# Mutating a nanobody against a DUF551 domain-containing protein

The starting design was a 124-residue nanobody (VHH), modelled against a DUF551 domain-containing protein, possibly just one domain of it. Structures and binding effects alike were predicted by computer, not measured.

Target sequence: MSKWIKCSEMLPGNGCTDKEFLVYETLNNAVQHDYYIVPDDGRKPFWNHYGKYVTHWMPLPEPPQE

Starting nanobody: QVQLQESGGGLVQAGGSLRLSCAASGRTISGYRMGWFRQAPGKEREFVATVFANGAVTVYADFVKGRFTLSRDNAKNMVYLQMNSLKPEDTAVYYCGARHISSLETGEKAYAYWGQGTQVTVSS

Residues are numbered sequentially along each chain, not by an antibody scheme.

The nanobody's R33, in CDR1, formed salt bridges with target D18 and D40 and hydrogen bonds with target T17 and the V38 backbone. Target D40 also received a salt bridge from binder R99 and hydrogen bonds from binder T50 and Y111. CDR2 lay across target D18, Y35 and I37, while CDR3 reached target N14. From the framework, F47 rested on target D40 and D41, and Y60 and D62 held target R43.

Each step was compared with the current lead, the best design so far, initially this one.

## Step 1: F52L, I101V, Y111S

Together, F52L, I101V and Y111S were computed to be strongly unfavorable. Binder F52 had covered target D18, Y35 and I37, I101 had touched D18, and Y111 had hydrogen-bonded to D40. All three side chains shrank, which may have left gaps, but the variant could not be placed reliably. The starting design remained the current lead.

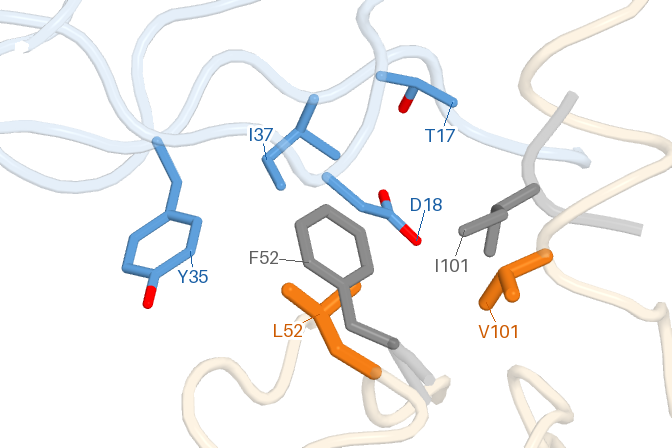
F52L and I101V near target D18, Y35 and I37, with old side chains gray, new ones orange and target residues blue. The close-ups each come from a single predicted structure, whose polar contacts are dashed; some don't hold up in repeat predictions, and the text doesn't count them.

## Step 2: F52N, Y111I

F52N with Y111I gave a poorer predicted binder, with no dependable pose. Asparagine offers less nonpolar surface to target Y35 and I37, and isoleucine cannot hydrogen-bond to target D40 through its side chain. Either loss could have mattered.

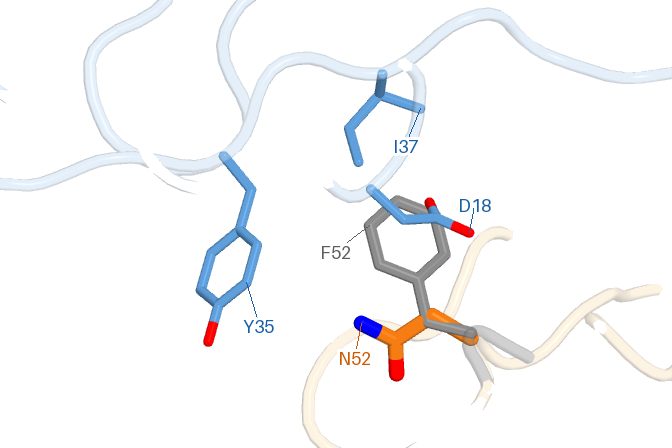
F52N beside target D18, Y35 and I37.

## Step 3: F52H, G107N, E108K

The modelled interface deteriorated with F52H, G107N and E108K. Histidine put a more polar ring at a position facing target Y35 and I37. Binder G107 and E108 had only grazed target D40. Lysine might seem suited to that acid, but the uncertain pose gave no evidence of pairing.

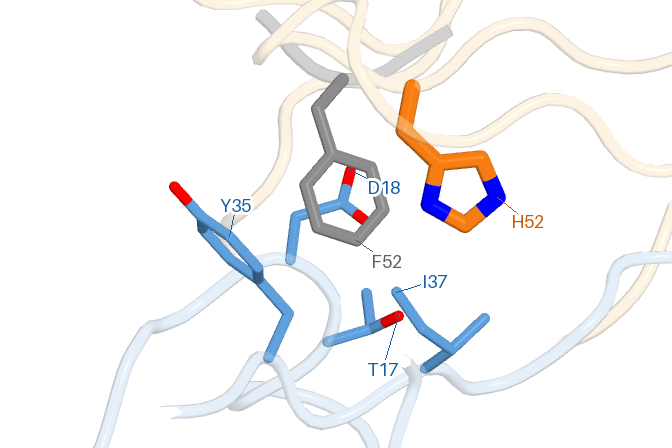
F52H among target T17, D18, Y35 and I37.

## Step 4: T50V, V57Y, Y111H

T50V, V57Y and Y111H were predicted to diminish binding sharply. The hydroxyls of binder T50 and Y111, both partners of target D40, were gone, and a large ring replaced V57 against target Y35 and I37. Crowding was possible, though no trustworthy pose emerged to show it.

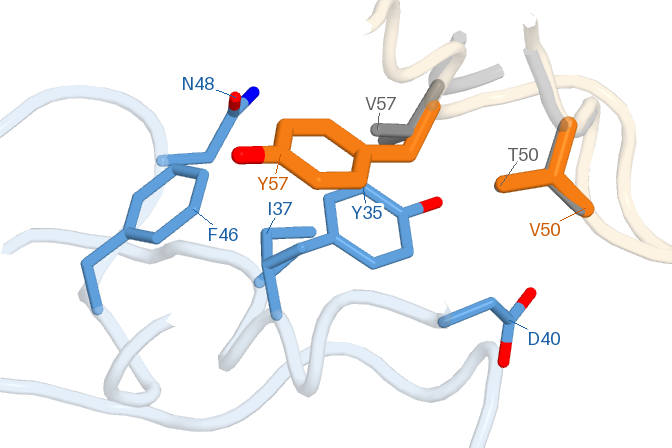
V57Y and T50V laid onto the earlier design's pose, near target Y35, I37 and D40.

## Step 5: A53G, V57I

A53G plus V57I was computed to be unfavorable and left the binding mode unresolved. Binder A53 had hydrogen-bonded to target D18 through its backbone, which glycine retains but makes more flexible. Isoleucine added bulk where V57 already met target Y35 and I37, so even these modest changes may have disturbed CDR2.

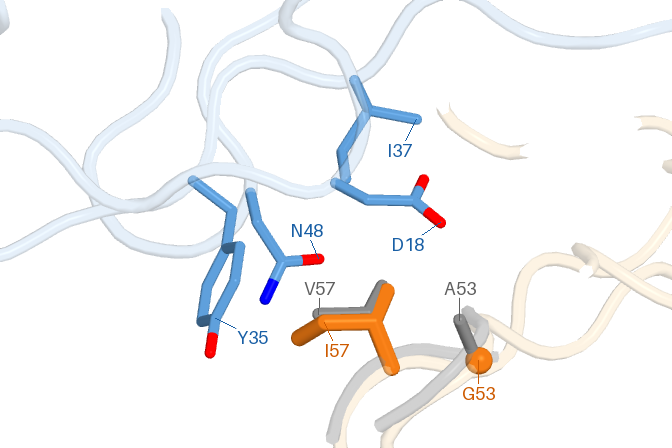
V57I and A53G near target D18, Y35 and I37.

## Step 6: T50W, I101Y, S103P

Combining T50W, I101Y and S103P produced a poorer predicted binder whose placement was doubtful. Large aromatics replaced binder T50, at target D40, and I101, at target D18. Proline restricted CDR3 where S103 had brushed target N14 and G15. Bulk or loop strain could have been responsible.

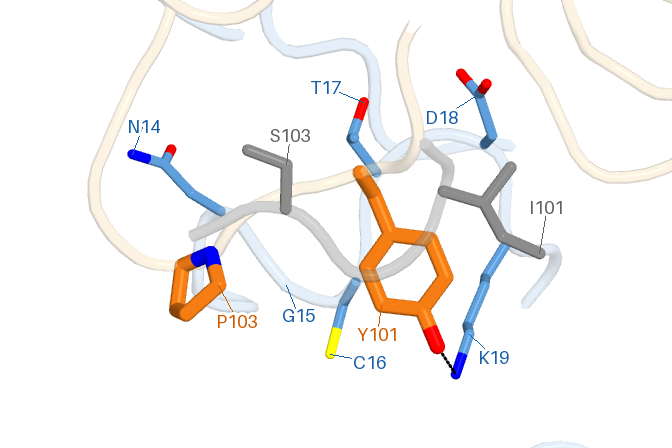
I101Y and S103P near target N14, G15 and D18.

## Step 7: N54D, Y111F

With N54D and Y111F, the modelled interface deteriorated and no convincing pose was found. Binder N54 had hydrogen-bonded to target Y35, and aspartate brought negative charge toward an already acidic surface. Phenylalanine kept the ring of Y111 but lacked its hydroxyl for target D40.

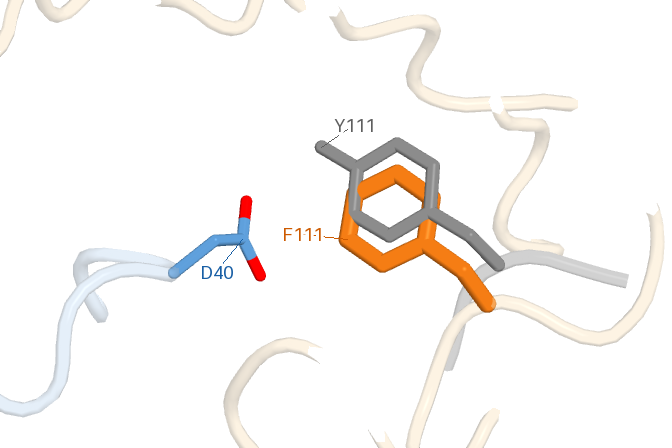
Y111F beside target D40.

## Step 8: F52R, V57D

F52R and V57D made a much poorer predicted binder. Both original side chains had lain against target Y35 and I37. Burying charges on that largely nonpolar patch would probably be costly, although the new contacts could not be determined.

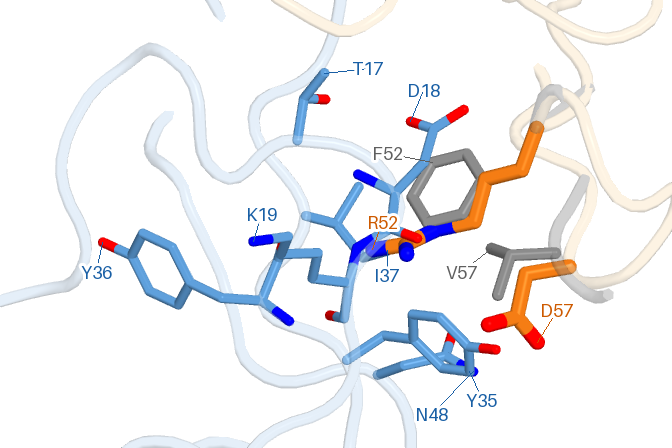
F52R and V57D laid onto the earlier design's pose, near target D18, Y35 and I37.

## Step 9: N54F, L104H, G107R

N54F, L104H and G107R were computed to be highly unfavorable. Phenylalanine could not reproduce the hydrogen bond from binder N54 to target Y35. L104 had bonded to target N14 through its backbone, and G107 had lain at the edge of target D40. Larger residues might have displaced the loops, but the pose was too uncertain to tell.

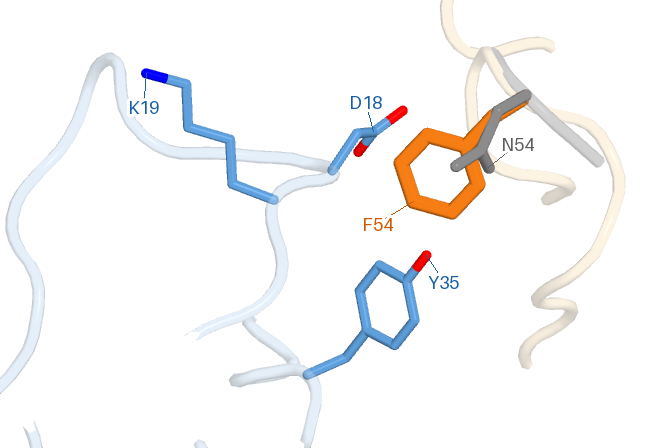
N54F laid onto the earlier design's pose, near target D18, K19 and Y35.

## Step 10: A56D, G107K

A56D with G107K was predicted to diminish binding. Aspartate put a charge where binder A56 had rested on target Y35. Lysine offered a complementary charge near target D40 at the cost of glycine's flexibility, and the pair yielded no reliable pose.

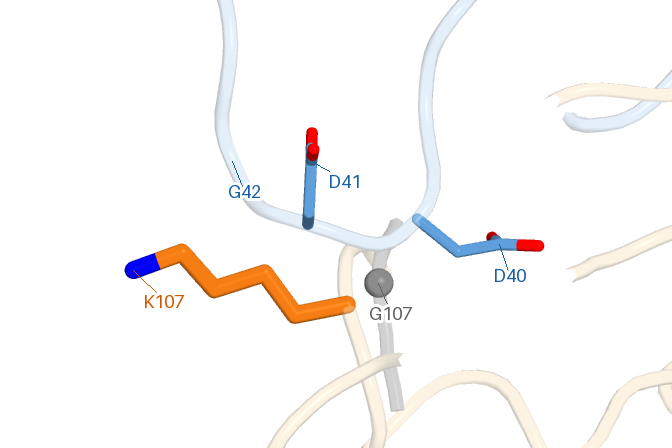
G107K near target D40, D41 and G42.

## Step 11: R33K, F52N, I101G

R33K, F52N and I101G gave a poorer predicted binder with an unsettled pose. Lysine kept the charge of binder R33 but lacked the broad guanidinium group suited to linking target T17, D18, V38 and D40. The other mutations trimmed side chains that had covered target D18, so R33K could not be blamed alone.

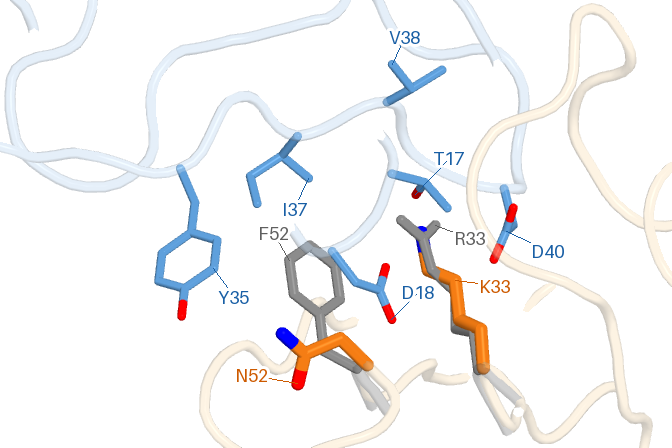
R33K and F52N laid onto the earlier design's pose, near target T17, D18, Y35, V38 and D40.

## Step 12: A56D, S102N

A56D and S102N were computed to be unfavorable, again without a credible pose. Binder S102 had only skimmed target G15. A56D had now appeared in two poorer variants, hinting that target Y35 suits a small nonpolar neighbor there, though the mutation was never tested alone.

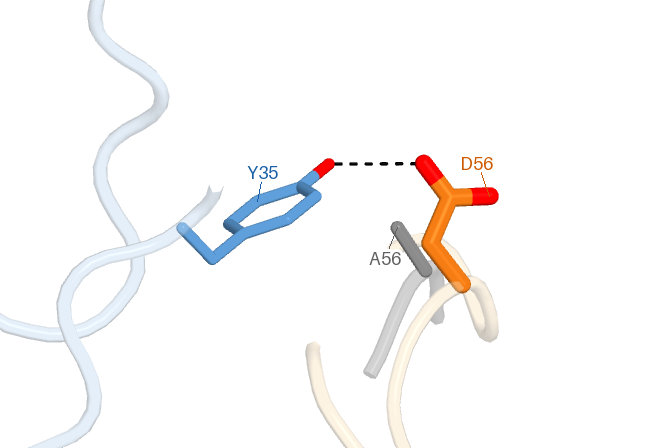
A56D beside target Y35.

## Step 13: F52Y, S103G, G107A

Under F52Y, S103G and G107A, the modelled interface deteriorated severely. Tyrosine added a hydroxyl to the ring facing target D18, Y35 and I37. The others altered CDR3 flexibility at marginal contacts with target N14, G15 and D40. With no secure pose, the contacts did not explain so large a loss.

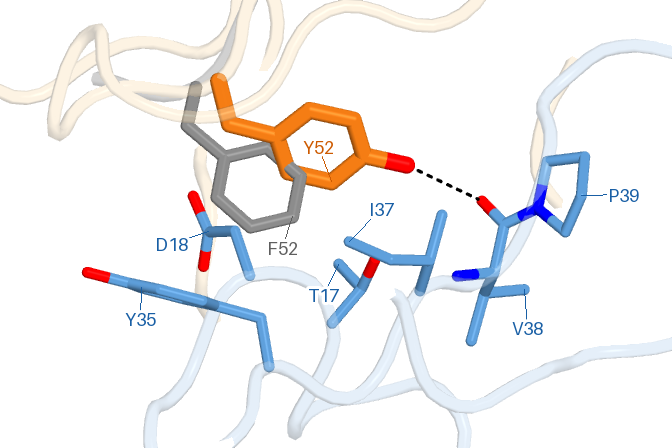
F52Y among target D18, Y35, I37 and V38.

## Step 14: F52R, I101L, L104I

F52R, I101L and L104I were predicted to diminish binding greatly, and the variant found no clear placement. The CDR3 swaps changed only side-chain branching near target D18 and N14. Arginine beside target Y35 and I37 seemed the likelier problem, as in step 8, despite the nearby acid D18.

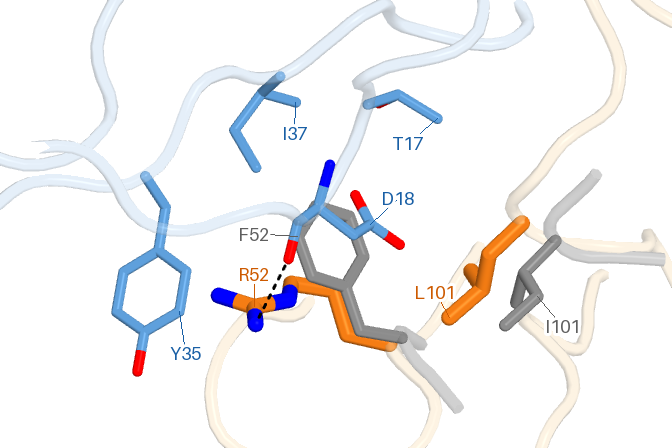
F52R and I101L near target T17, D18, Y35 and I37.

## Step 15: F52I, T106S, E108I

F52I, T106S and E108I made a far better predicted binder, which became the current lead. Binder I52 kept the contacts with target D18 and Y35 but gave up I37, and binder R33 now also packed against target D40. S106 still only grazed target N14 and V38, as I108 did D40.

The compact isoleucine at 52 may have let the surfaces settle together, and removing E108 may have eased repulsion from target D40. Neither was isolated. Earlier variants with leucine at 52 or lysine at 108 had fared badly, each alongside other mutations.

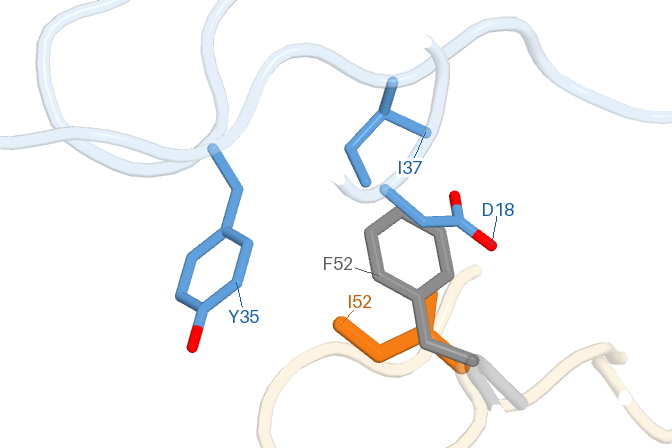
F52I against target D18, Y35 and I37.

## Step 16: I52R, L104R

I52R with L104R was computed to be very unfavorable and had no dependable pose. Binder I52 had rested on target D18 and Y35, whereas L104 was by now only brushing target N14 and G15. Every variant with arginine at 52 had fallen steeply, suggesting a poor home for a long, charged side chain.

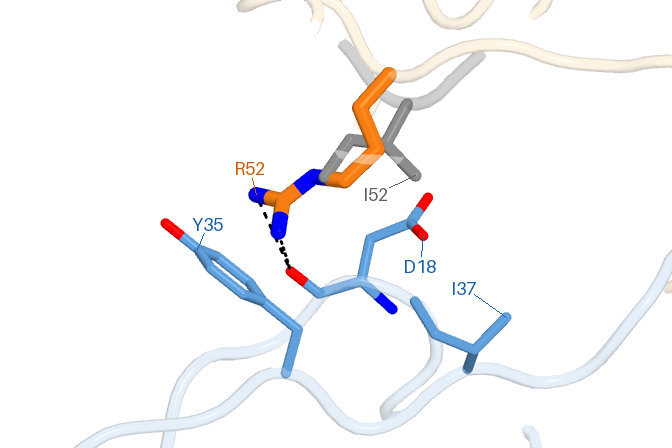
I52R beside target D18, Y35 and I37.

## Step 17: V59L, L104I, G107T

The modelled interface deteriorated with V59L, L104I and G107T. Yet binder L59 reached target I37 and P39 as well as the F46 that valine had touched. I104 made a backbone hydrogen bond to target N14, and T107 pressed against target D40. These added contacts did not explain the decline, and the current lead stood.

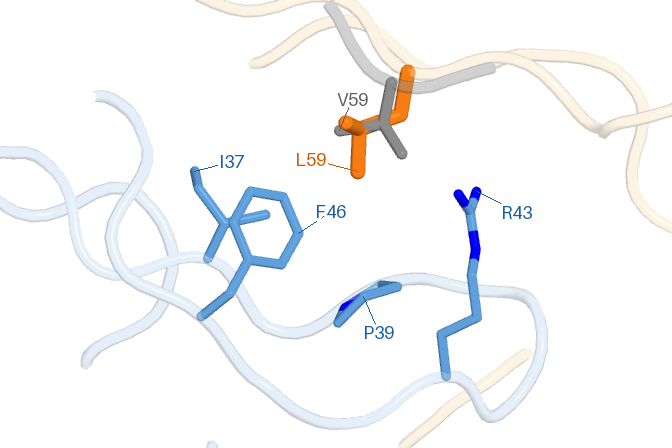
V59L near target I37, P39, R43 and F46.

## Step 18: S103T, I108T, Y111I

S103T, I108T and Y111I were predicted to diminish binding, and were not kept. Binder I111 lost both the hydrogen bond and the packing that tyrosine had made with target D40. R33 also stopped packing on D40, and T108 lost a faint contact with it. Position 103 stayed clear of the target, while L104 gained contact with target N14. Weaker enclosure of D40 was the plausible cause.

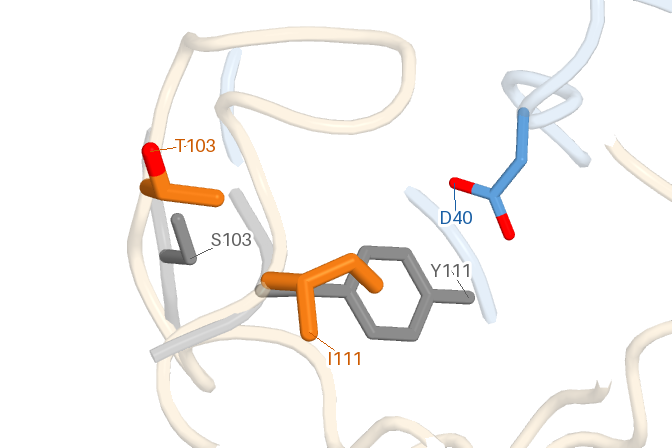
Y111I and S103T, shown with target D40.

## Step 19: T50L, S106K

T50L and S106K were predicted to boost binding, and both were carried forward. In the current lead, binder T50 had retained only a glancing contact with target D40, so there was no steady hydrogen bond to lose. Leucine packed against D40, and K106 against target N14, which serine had hardly reached. Both longer side chains probably filled spare room, though their shares could not be separated.

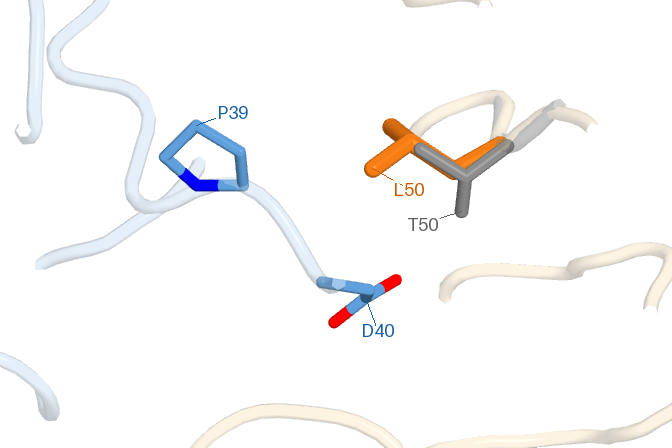
T50L beside target P39 and D40.

## The final design

The step 19 design was best overall, with a confidently modelled interface and far better predicted binding than the start. It carried T50L, F52I, T106K and E108I.

Final nanobody: QVQLQESGGGLVQAGGSLRLSCAASGRTISGYRMGWFRQAPGKEREFVALVIANGAVTVYADFVKGRFTLSRDNAKNMVYLQMNSLKPEDTAVYYCGARHISSLEKGIKAYAYWGQGTQVTVSS

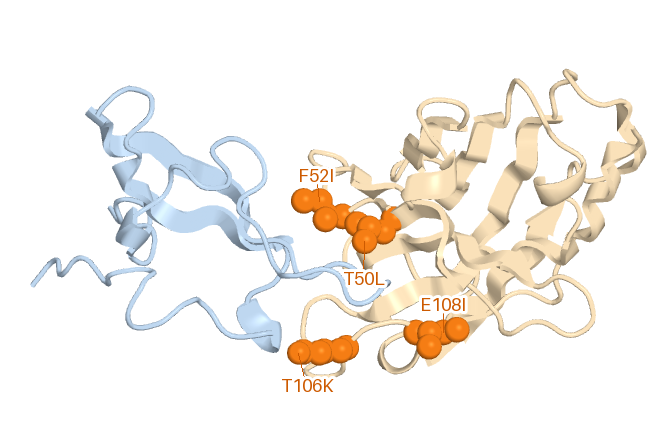
The final complex, with the target pale blue, the binder pale orange and side chains that differ from the start as orange spheres.

## What the predictions favor

The modelled interface centered on target D40. The predictions favor meeting it with arginines at binder 33 and 99, a tyrosine at 111 for hydrogen bonding, and nonpolar packing from F47 and L50. R33 also ties in target T17, D18 and V38.

Around target Y35 and I37, they favor compact nonpolar residues, namely binder I52, A56 and V57, with N54 supplying a hydrogen bond. At the edges, binder V59 meets target F46, Y60 and D62 hold target R43, and the long K106 reaches target N14.

The predictions argue against charges at binder 52, 56 or 57, replacing Y111, or enlarging G107, and extra contacts alone did not ensure a gain. Because mutations always came in groups, these preferences for individual positions remain inferences.